Reshaping a minibinder for the flagellar protein FliT

The target is the flagellar protein FliT from Gammaproteobacteria.

Target sequence: MDRLRRNQFNKIICLSKEMLDRAGELEWEKVALLEVSRKQLVMRCFSRPTTEHDSEEVAGMIKEILDLNQQVSELGKQSQEQLGTEIHAHNRGRAATSAYLSHTR

Starting binder sequence: MSDEEFREKWEKALKLADEEYDRFMEIIKEEDDDDDDDDDDDDDDDDEEEKEEEKDVLVYLKLSQKNTQLLILFLALIEKE

The predicted pose of the binder on its target:
Amino acid sequence: MDRLRRNQFNKIICLSKEMLDRAGELEWEKVALLEVSRKQLVMRCFSRPTTEHDSEEVAGMIKEILDLNQQVSELGKQSQEQLGTEIHAHNRGRAATSAYLSHTR
Amino acid sequence: MSDEEFREKWEKALKLADEEYDRFMEIIKEEDDDDDDDDDDDDDDDDEEEKEEEKDVLVYLKLSQKNTQLLILFLALIEKE
Repeated sequence: MDRLRRNQFNKIICLSKEMLDRAGELEWEKVALLEVSRKQLVMRCFSRPTTEHDSEEVAGMIKEILDLNQQVSELGKQSQEQLGTEIHAHNRGRAATSAYLSHTR
Repeated sequence: MSDEEFREKWEKALKLADEEYDRFMEIIKEEDDDDDDDDDDDDDDDDEEEKEEEKDVLVYLKLSQKNTQLLILFLALIEKE
């Protein structure tokens, strides 16, 4: 594998790991910005076809990136479900909380 | 697969990903319009704050899905045969 392409892959993996950290902290705006940067790097890295000699190594690196993508995507789905639940619970919770607080004496 | 066929498929995958990304960015830019489907008579500013956080997650999910599809296409091209 070309040293330039290897460095590009390493940066893509580093960005993917940072995206996982930011997603774990619910900083989705930063995750989206990192994705934009990562996409540009992916486009540059893959602008040239992979040679047959490098194919197994590149495939291994792609599989690692896909695994990280899946982990971040799962956190996003959980956050989206939690936001949907919180919106519904927020509306019901305010009514129930108000009734409860009226009786807490 | 010949080198020329592989390169052509590779470039098509890159072009498709770039076009889908641009289309997605256009959708985000125009997203302030609601559907006229009015099952719900909601008129509150609190909803907008939570809707904004939901948009950030949705933006990432769609971007991540497109990147994942692109990488799967590259992987399939590399592992062909």

All structures and effects described here come from prediction rather than measurement, and real binding may differ.

The first design has aspartate in place of Glu50, valine in place of Leu71 and methionine in place of Leu75. In the parent, here the starting binder, Glu50 touches the target's Ile87, Leu71 its Phe46, Ile62, Ile65 and Leu66, and Leu75 its Ala59 and Lys63. The result is a predicted loss. The binder cannot be placed confidently. Valine may be too short for that hydrophobic patch, although any of the replacements could be responsible.

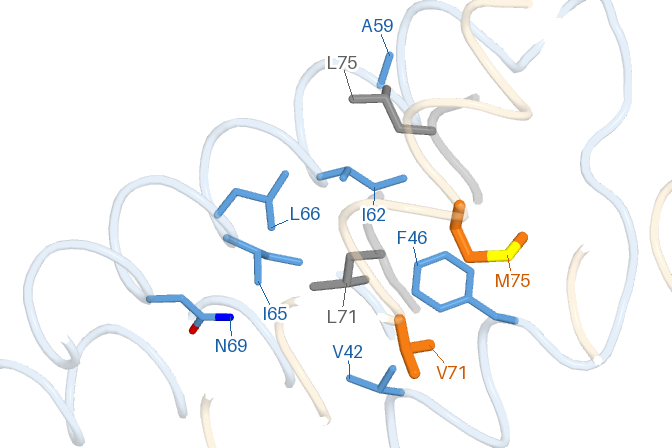
Valine for Leu71 and methionine for Leu75 near the target's Phe46, Ile62 and Leu66, with old side chains gray, new ones orange and target residues blue. These views use one predicted model apiece and draw its polar contacts as dashes; a bond that most other predictions lack is treated as absent in the text.

Next come lysine in place of Leu14, glutamate in place of Tyr21 and tryptophan in place of Glu50. Leu14 lies against the target's Met43, Phe46 and Ser47, Tyr21 against its Val36 and Lys39, and Glu50 against its Ile87. This combination is expected to hurt. No reliable pose emerges, perhaps because charged groups now occupy largely nonpolar contacts.

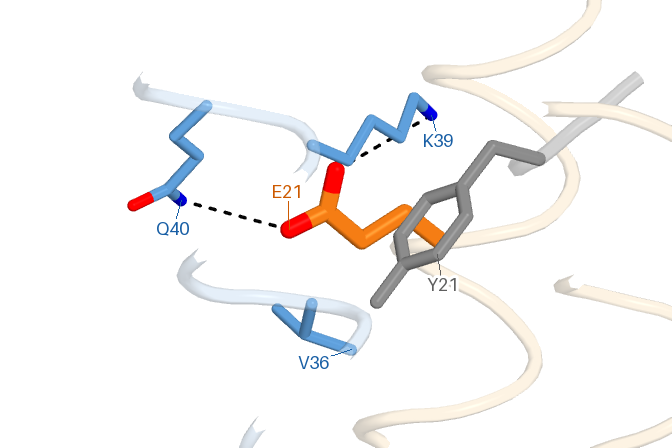
Glutamate for Tyr21, with the target's Val36, Lys39 and Gln40.

Another design has histidine in place of Trp10, methionine in place of Leu14 and leucine in place of Phe74. All the old residues touch the target's Phe46. Trp10 also hydrogen-bonds to its backbone, and Leu14 reaches the target's Met43 and Ser47. Predicted binding is essentially unchanged, and the parent stays. Each new side chain still meets Phe46, though the hydrogen bond disappears, as do the Ser47 contact and binder Leu71's contact with Phe46. Covering that ring may matter more than exactly which residues cover it.

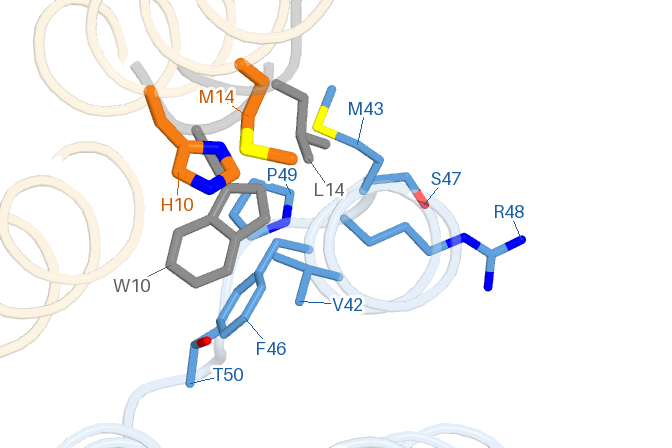
Histidine for Trp10 and methionine for Leu14, around the target's Met43 and Phe46.

Now the binder takes histidine in place of Glu54, tyrosine in place of Leu61 and tyrosine in place of Phe74. The originals contact, respectively, the target's Leu83, its Ser73 and Gly76, and its Phe46. Together the replacements are predicted to diminish binding. The arrangement becomes uncertain, possibly because a tyrosine ring crowds the helix surface at Gly76.

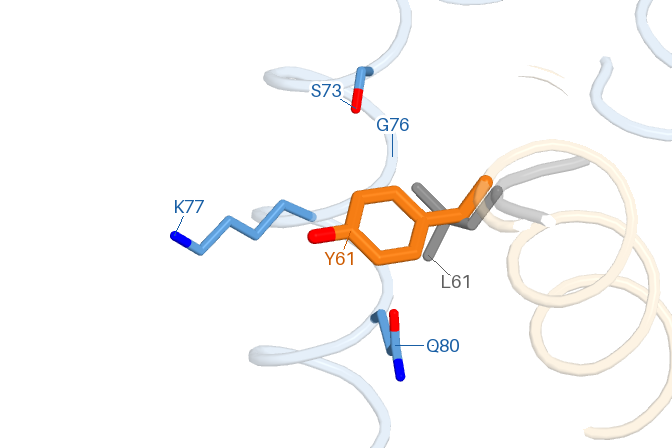
Tyrosine for Leu61, facing the target's Ser73 and Gly76.

With aspartate in place of Glu54 and glutamine in place of Tyr60, the binder alters its contact with the target's Leu83 and gives up a ring nestled among the target's Met19, Trp28, Val31 and Val72. A loss is predicted, with no dependable pose. Polar glutamine probably suits that hydrophobic pocket poorly, but its effect cannot be separated from the aspartate's.

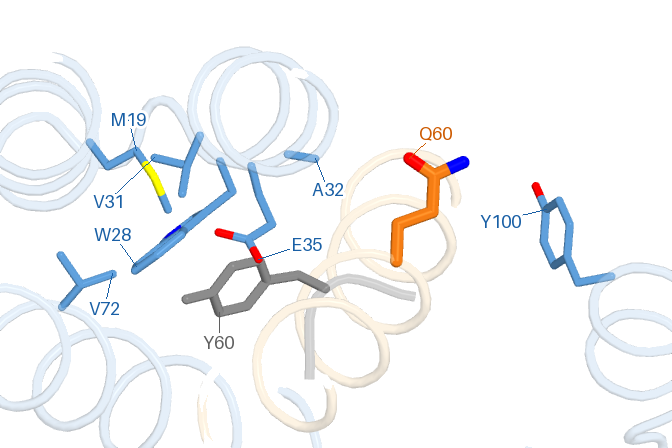
Glutamine for Tyr60, among the target's Met19, Trp28, Val31 and Val72.

The following design has isoleucine in place of Leu14, which touches the target's Met43, Phe46 and Ser47, and tryptophan in place of Tyr60, which occupies the pocket at the target's Trp28. The pair is expected to hurt. The binder's position is unresolved. Both replacements remain hydrophobic, so shape is a plausible cause: isoleucine branches near the backbone, and tryptophan may overfill the pocket.

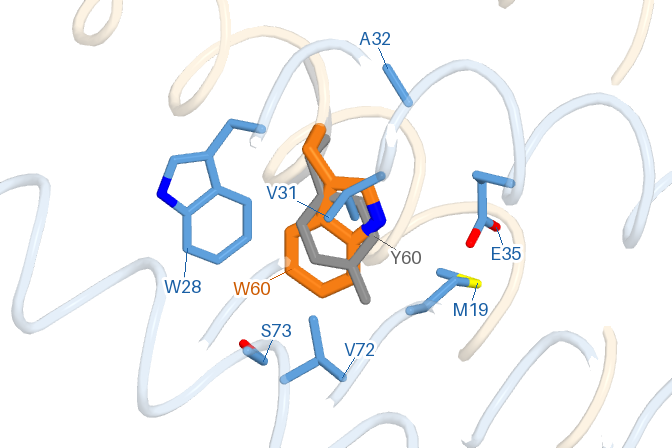
Tryptophan for Tyr60, beside the target's Met19, Trp28 and Val31.

Alanine in place of Asp34 changes a binder loop residue that makes no lasting contact with the target. It is predicted to boost binding, and this design becomes the parent. The alanine makes no lasting contact either, and a backbone hydrogen bond from binder Ala17 to target Lys39 disappears, so the contacts do not explain the gain. Removing a charge from a long acidic stretch might help indirectly.

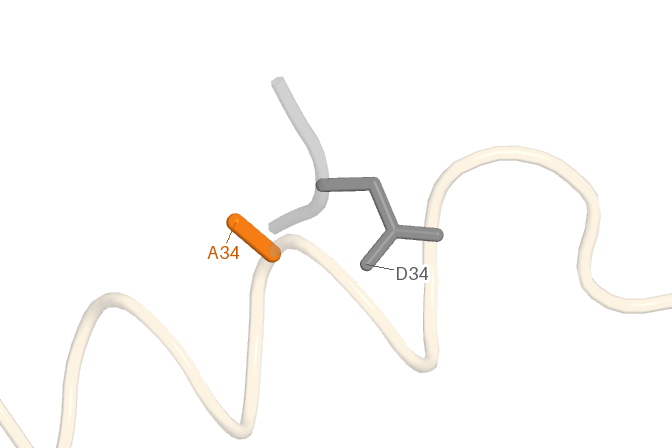
Alanine for Asp34, with the earlier binder laid onto the new pose and no target residue close enough to draw.

Onto this parent go lysine in place of Glu11, valine in place of Tyr21 and valine in place of Glu54. Glu11 grazes the target's Pro49, Tyr21 leans on its Lys39, and Glu54 brushes its Leu83 and Ile87. The predicted loss is large, and no convincing complex forms. Valine is a relatively poor helix former, so introducing it into both binder helices may unsettle them.

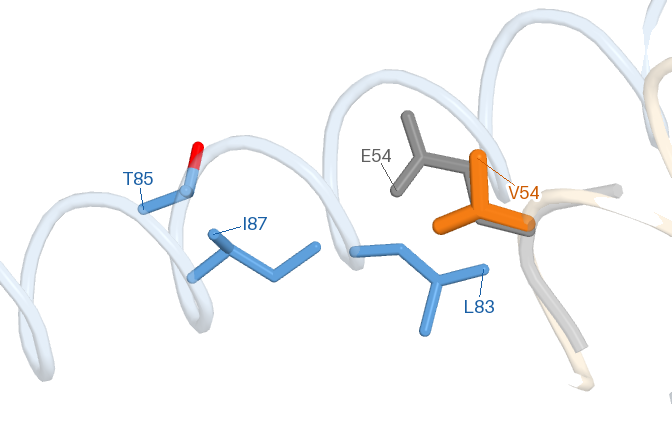
Valine for Glu54, near the target's Leu83 and Ile87.

The next replacements are alanine in place of Phe6, asparagine in place of Ile72 and asparagine in place of Glu81. Phe6 rests on the target's Pro49 and Thr50, Ile72 meets its Leu66, and Glu81 sits near the like-charged Glu52 of the target. They are predicted to diminish binding. The pose is unreliable, and the hydrophobic surface given up may outweigh any relief from repulsion.

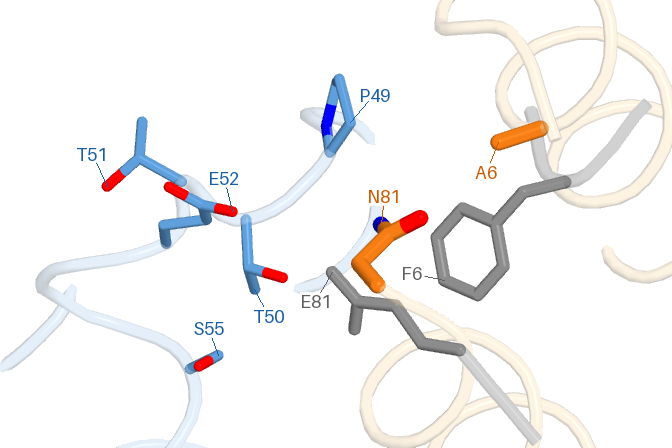
Asparagine for Glu81 and alanine for Phe6, near the target's Pro49, Thr50 and Glu52.

A further design has phenylalanine in place of Tyr60, phenylalanine in place of Asn67 and leucine in place of Ile78. Tyr60 fills the target's Trp28 pocket, Asn67 skims its Glu35, Arg38, Val42 and Asn69, and Ile78 meets its Thr50, Ser55, Val58 and Ala59. Little change in binding is expected, so the parent is retained. Phe60 keeps the pocket and adds the target's Glu35, Phe67 settles against its Arg38, Val42, Ile65 and Asn69, and Leu78 loses its Thr50. Elsewhere, binder Ser64 gains a hydrogen bond to target Asn69, while binder Asp3 nears target Glu52. Favorable and unfavorable shifts may cancel.

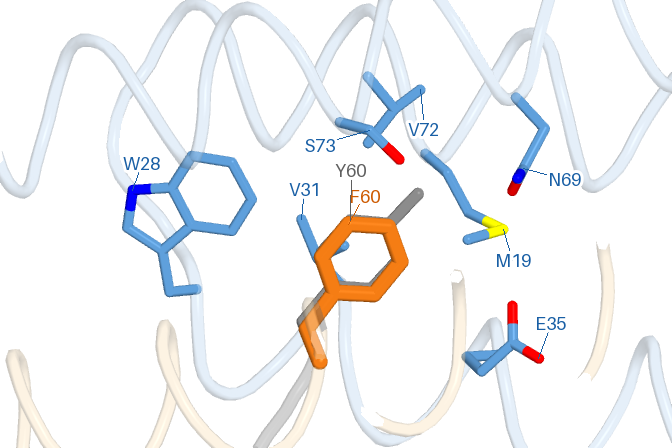
Phenylalanine for Tyr60, with the target's Met19, Trp28, Val31 and Glu35.

Then come glutamate in place of Asp56 and tyrosine in place of Asn67. Asp56 touches the target's Trp28 and like-charged Glu29, while Asn67 lies lightly against the surface around the target's Arg38 and Val42. This is expected to hurt badly. No trustworthy pose results. The longer acid might press closer to Glu29, or tyrosine's hydroxyl might not fit where phenylalanine did.

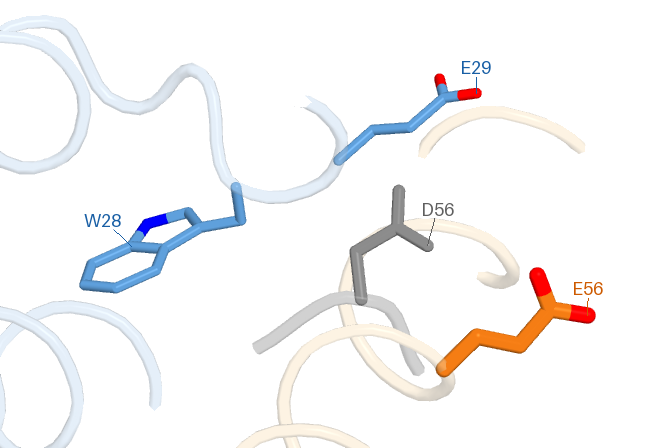
Glutamate for Asp56 by the target's Trp28 and Glu29, with the variant laid onto the parent's pose.

Leucine in place of Glu54 is combined with aspartate in place of Thr68 and aspartate in place of Glu81. Glu54 just reaches the target's Leu83 and Ile87, Thr68 touches its Leu66 and hydrogen-bonds to its Asn69, and Glu81 neighbors its Glu52. A large predicted loss follows, leaving the binder without a clear placement. A charge buried beside Leu66 is one plausible culprit.

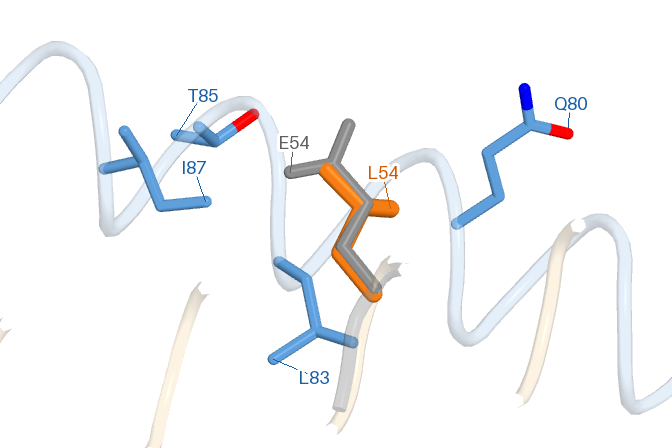
Leucine for Glu54, near the target's Gln80, Leu83 and Ile87.

Here the design has threonine in place of Phe6, which covers the target's Pro49 and Thr50, and threonine in place of Leu61, which lies over its Ser73 and Gly76. Binding is predicted to diminish. The complex is poorly defined, perhaps because short, polar threonine covers neither surface well.

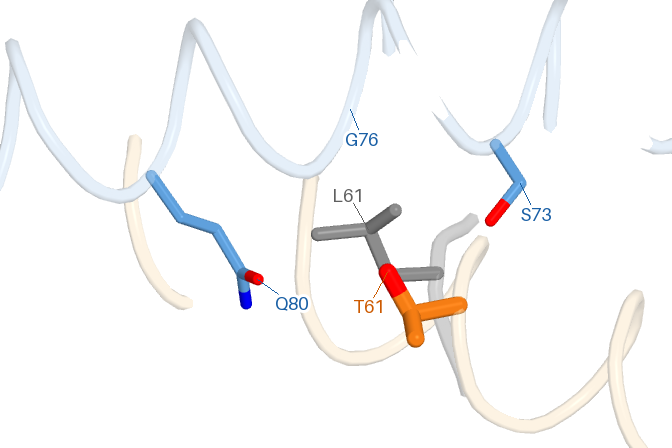
Threonine for Leu61, opposite the target's Ser73, Gly76 and Gln80.

The binder next receives lysine in place of Phe6, aspartate in place of Tyr21 and phenylalanine in place of Val57. The old residues touch the target's Pro49 and Thr50, its Lys39, and its Trp28 and Gly76, respectively. The outcome is a predicted loss. The pose shifts, and Lys6 holds no steady contact. Asp21 forms a salt bridge with the target's Lys39, but binder Asp18 loses its own. Phe57 extends to the target's Gln80, while binder Leu14 leaves target Phe46 and binder Leu61 leaves target Ser73. The new contacts seem to come at the expense of existing ones.

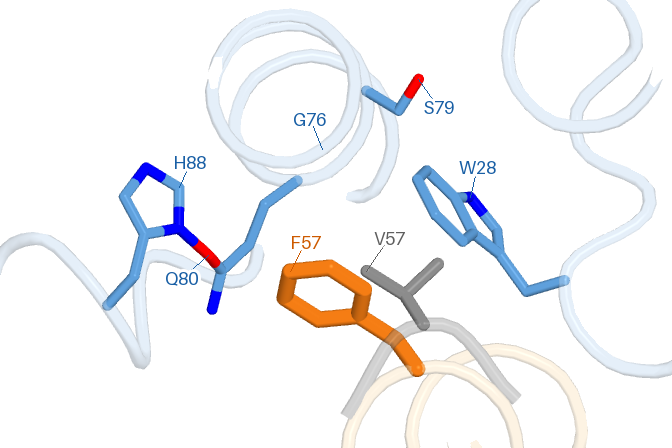
Phenylalanine for Val57, with the target's Trp28, Gly76 and Gln80.

Another combination is asparagine in place of Leu14, glutamate in place of Asp18 and proline in place of Leu61. Leu14 meets the target's Met43, Phe46 and Ser47, Asp18 pairs with its Lys39 and touches its Met43, and Leu61 faces its Ser73 and Gly76. These are predicted to diminish binding sharply. No credible pose remains. Proline cannot donate a backbone hydrogen bond and may break the helix, while asparagine removes hydrophobic cover.

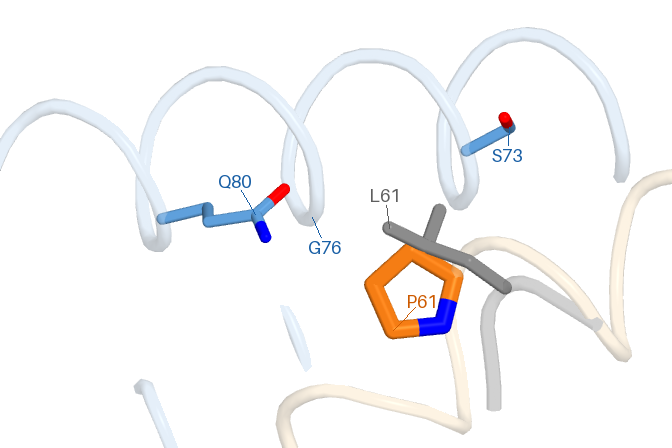
Proline for Leu61, across from the target's Ser73 and Gly76.

Glycine in place of Glu54 removes a side chain that only brushes the target's Leu83 and Ile87. This lone replacement is expected to hurt, and it leaves the pose in doubt. With so little contact at stake, the likelier cause is that flexible glycine weakens the binder's helix.

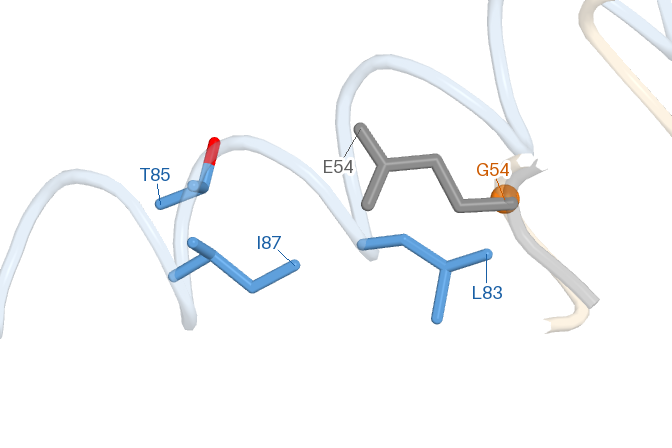
Glycine for Glu54, near the target's Leu83 and Ile87.

Arginine in place of Glu54 comes with methionine in place of Leu61 and alanine in place of Glu81. The originals lie, in order, by the target's Leu83 and Ile87, its Ser73 and Gly76, and its Glu52. Neither gain nor loss is predicted, and the parent stands. Arg54 rests against the target's Leu83, Met61 reaches its Gly76, Lys77 and Gln80, and Ala81 removes the repulsion with Glu52. The salt bridges from binder Asp18 to target Lys39 and from binder Glu79 to target Lys63 vanish, which may offset those benefits.

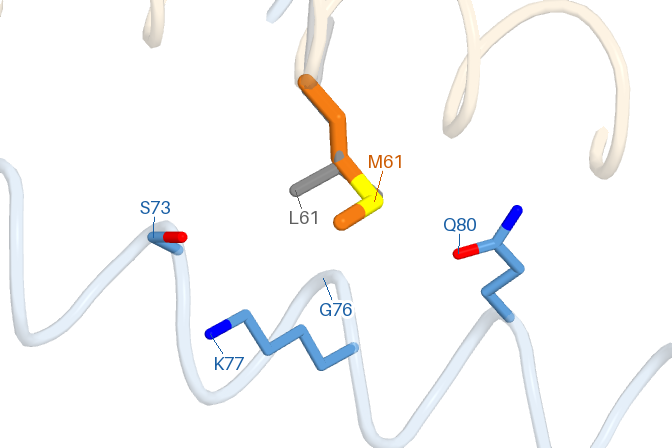
Methionine for Leu61, with the target's Gly76, Lys77 and Gln80.

The next design has tryptophan in place of Tyr21, leucine in place of Glu50 and phenylalanine in place of Tyr60. In the parent, Tyr21 leans on the target's Lys39, Glu50 has no persistent partner, and Tyr60 sits in the target's Trp28 pocket. There is a predicted gain, and these replacements are carried forward. Trp21 spreads across the target's Glu35, Val36 and Lys39, Leu50 finds its Glu86 and Ile87, and Phe60 adds its Ala32 and Glu35, although binder Leu63 loses Glu35. Broader nonpolar coverage probably helps, but no single replacement can be credited.

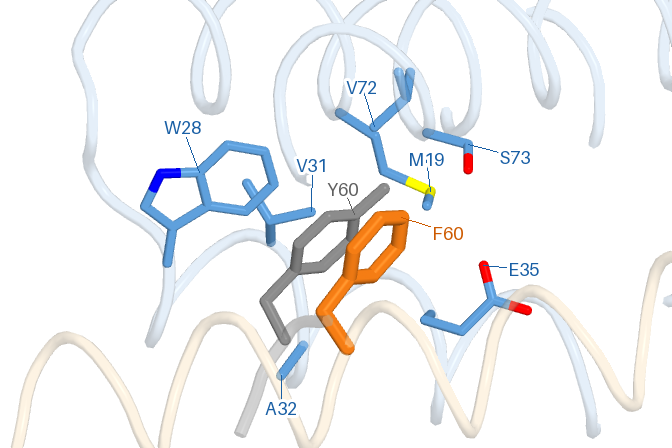
Phenylalanine for Tyr60, among the target's Trp28, Val31, Ala32 and Glu35.

This parent then takes histidine in place of Ser64, which grazes the target's Glu35, and isoleucine in place of Asn67, which hydrogen-bonds to that glutamate. The pair is predicted to boost binding greatly and is kept. His64 hydrogen-bonds to the target's Arg38 and the backbone of its Asn69, and fits against its Asn69, Val72 and Ser73. Ile67 lies along the target's Lys39. Binder Leu61 loses target Ser73, and binder Thr68 loses target Leu66. Histidine plausibly fills space that serine left open while satisfying polar partners, though isoleucine may share the credit.

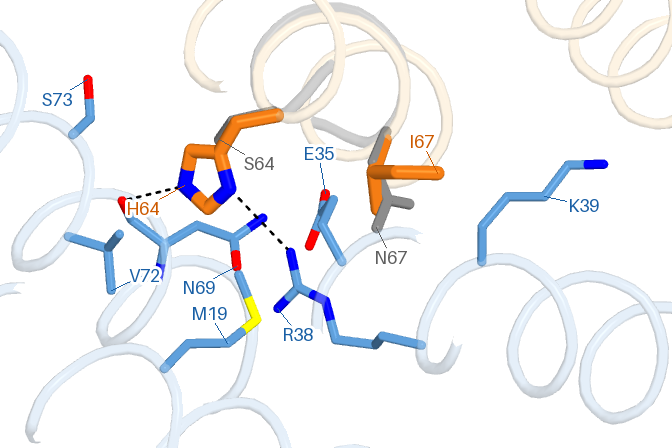
Histidine for Ser64 and isoleucine for Asn67, with the target's Arg38, Lys39, Asn69 and Val72.

That design is the best overall, with a confidently modelled interface and a large predicted gain over the start. It carries Trp21, Ala34, Leu50, Phe60, His64 and Ile67.

Final binder sequence: MSDEEFREKWEKALKLADEEWDRFMEIIKEEDDADDDDDDDDDDDDDEELKEEEKDVLVFLKLHQKITQLLILFLALIEKE

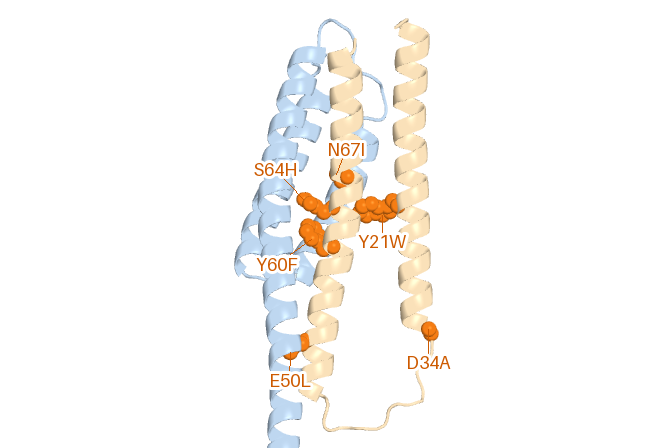
The final complex, with the target pale blue, the binder pale orange and side chains that differ from the start as orange spheres.

For FliT, the predictions favor a helical binder with well-fitted hydrophobic side chains. Binder positions 10, 14, 71 and 74 surround the target's Phe46 and tolerate some variation, while Leu71, Ile72, Leu75 and Ile78 follow the target's helix from Ser55 to Leu66. The pocket at the target's Trp28 suits phenylalanine or tyrosine at binder position 60. The best design also has a broad ring at 21 and isoleucine at 67, both against the target's Lys39, and leucine at 50 against its Ile87.

The favored polar contacts run from binder His64 to target Arg38 and Asn69, from binder Thr68 to target Asn69, and from binder Asp18 and Glu79 to target Lys39 and Lys63. The predictions argue against glycine at binder position 54 and, less directly because the replacements came in groups, against proline at 61, glutamine or tryptophan at 60, aspartate at 68, and small or polar side chains at 6, 14 and 21.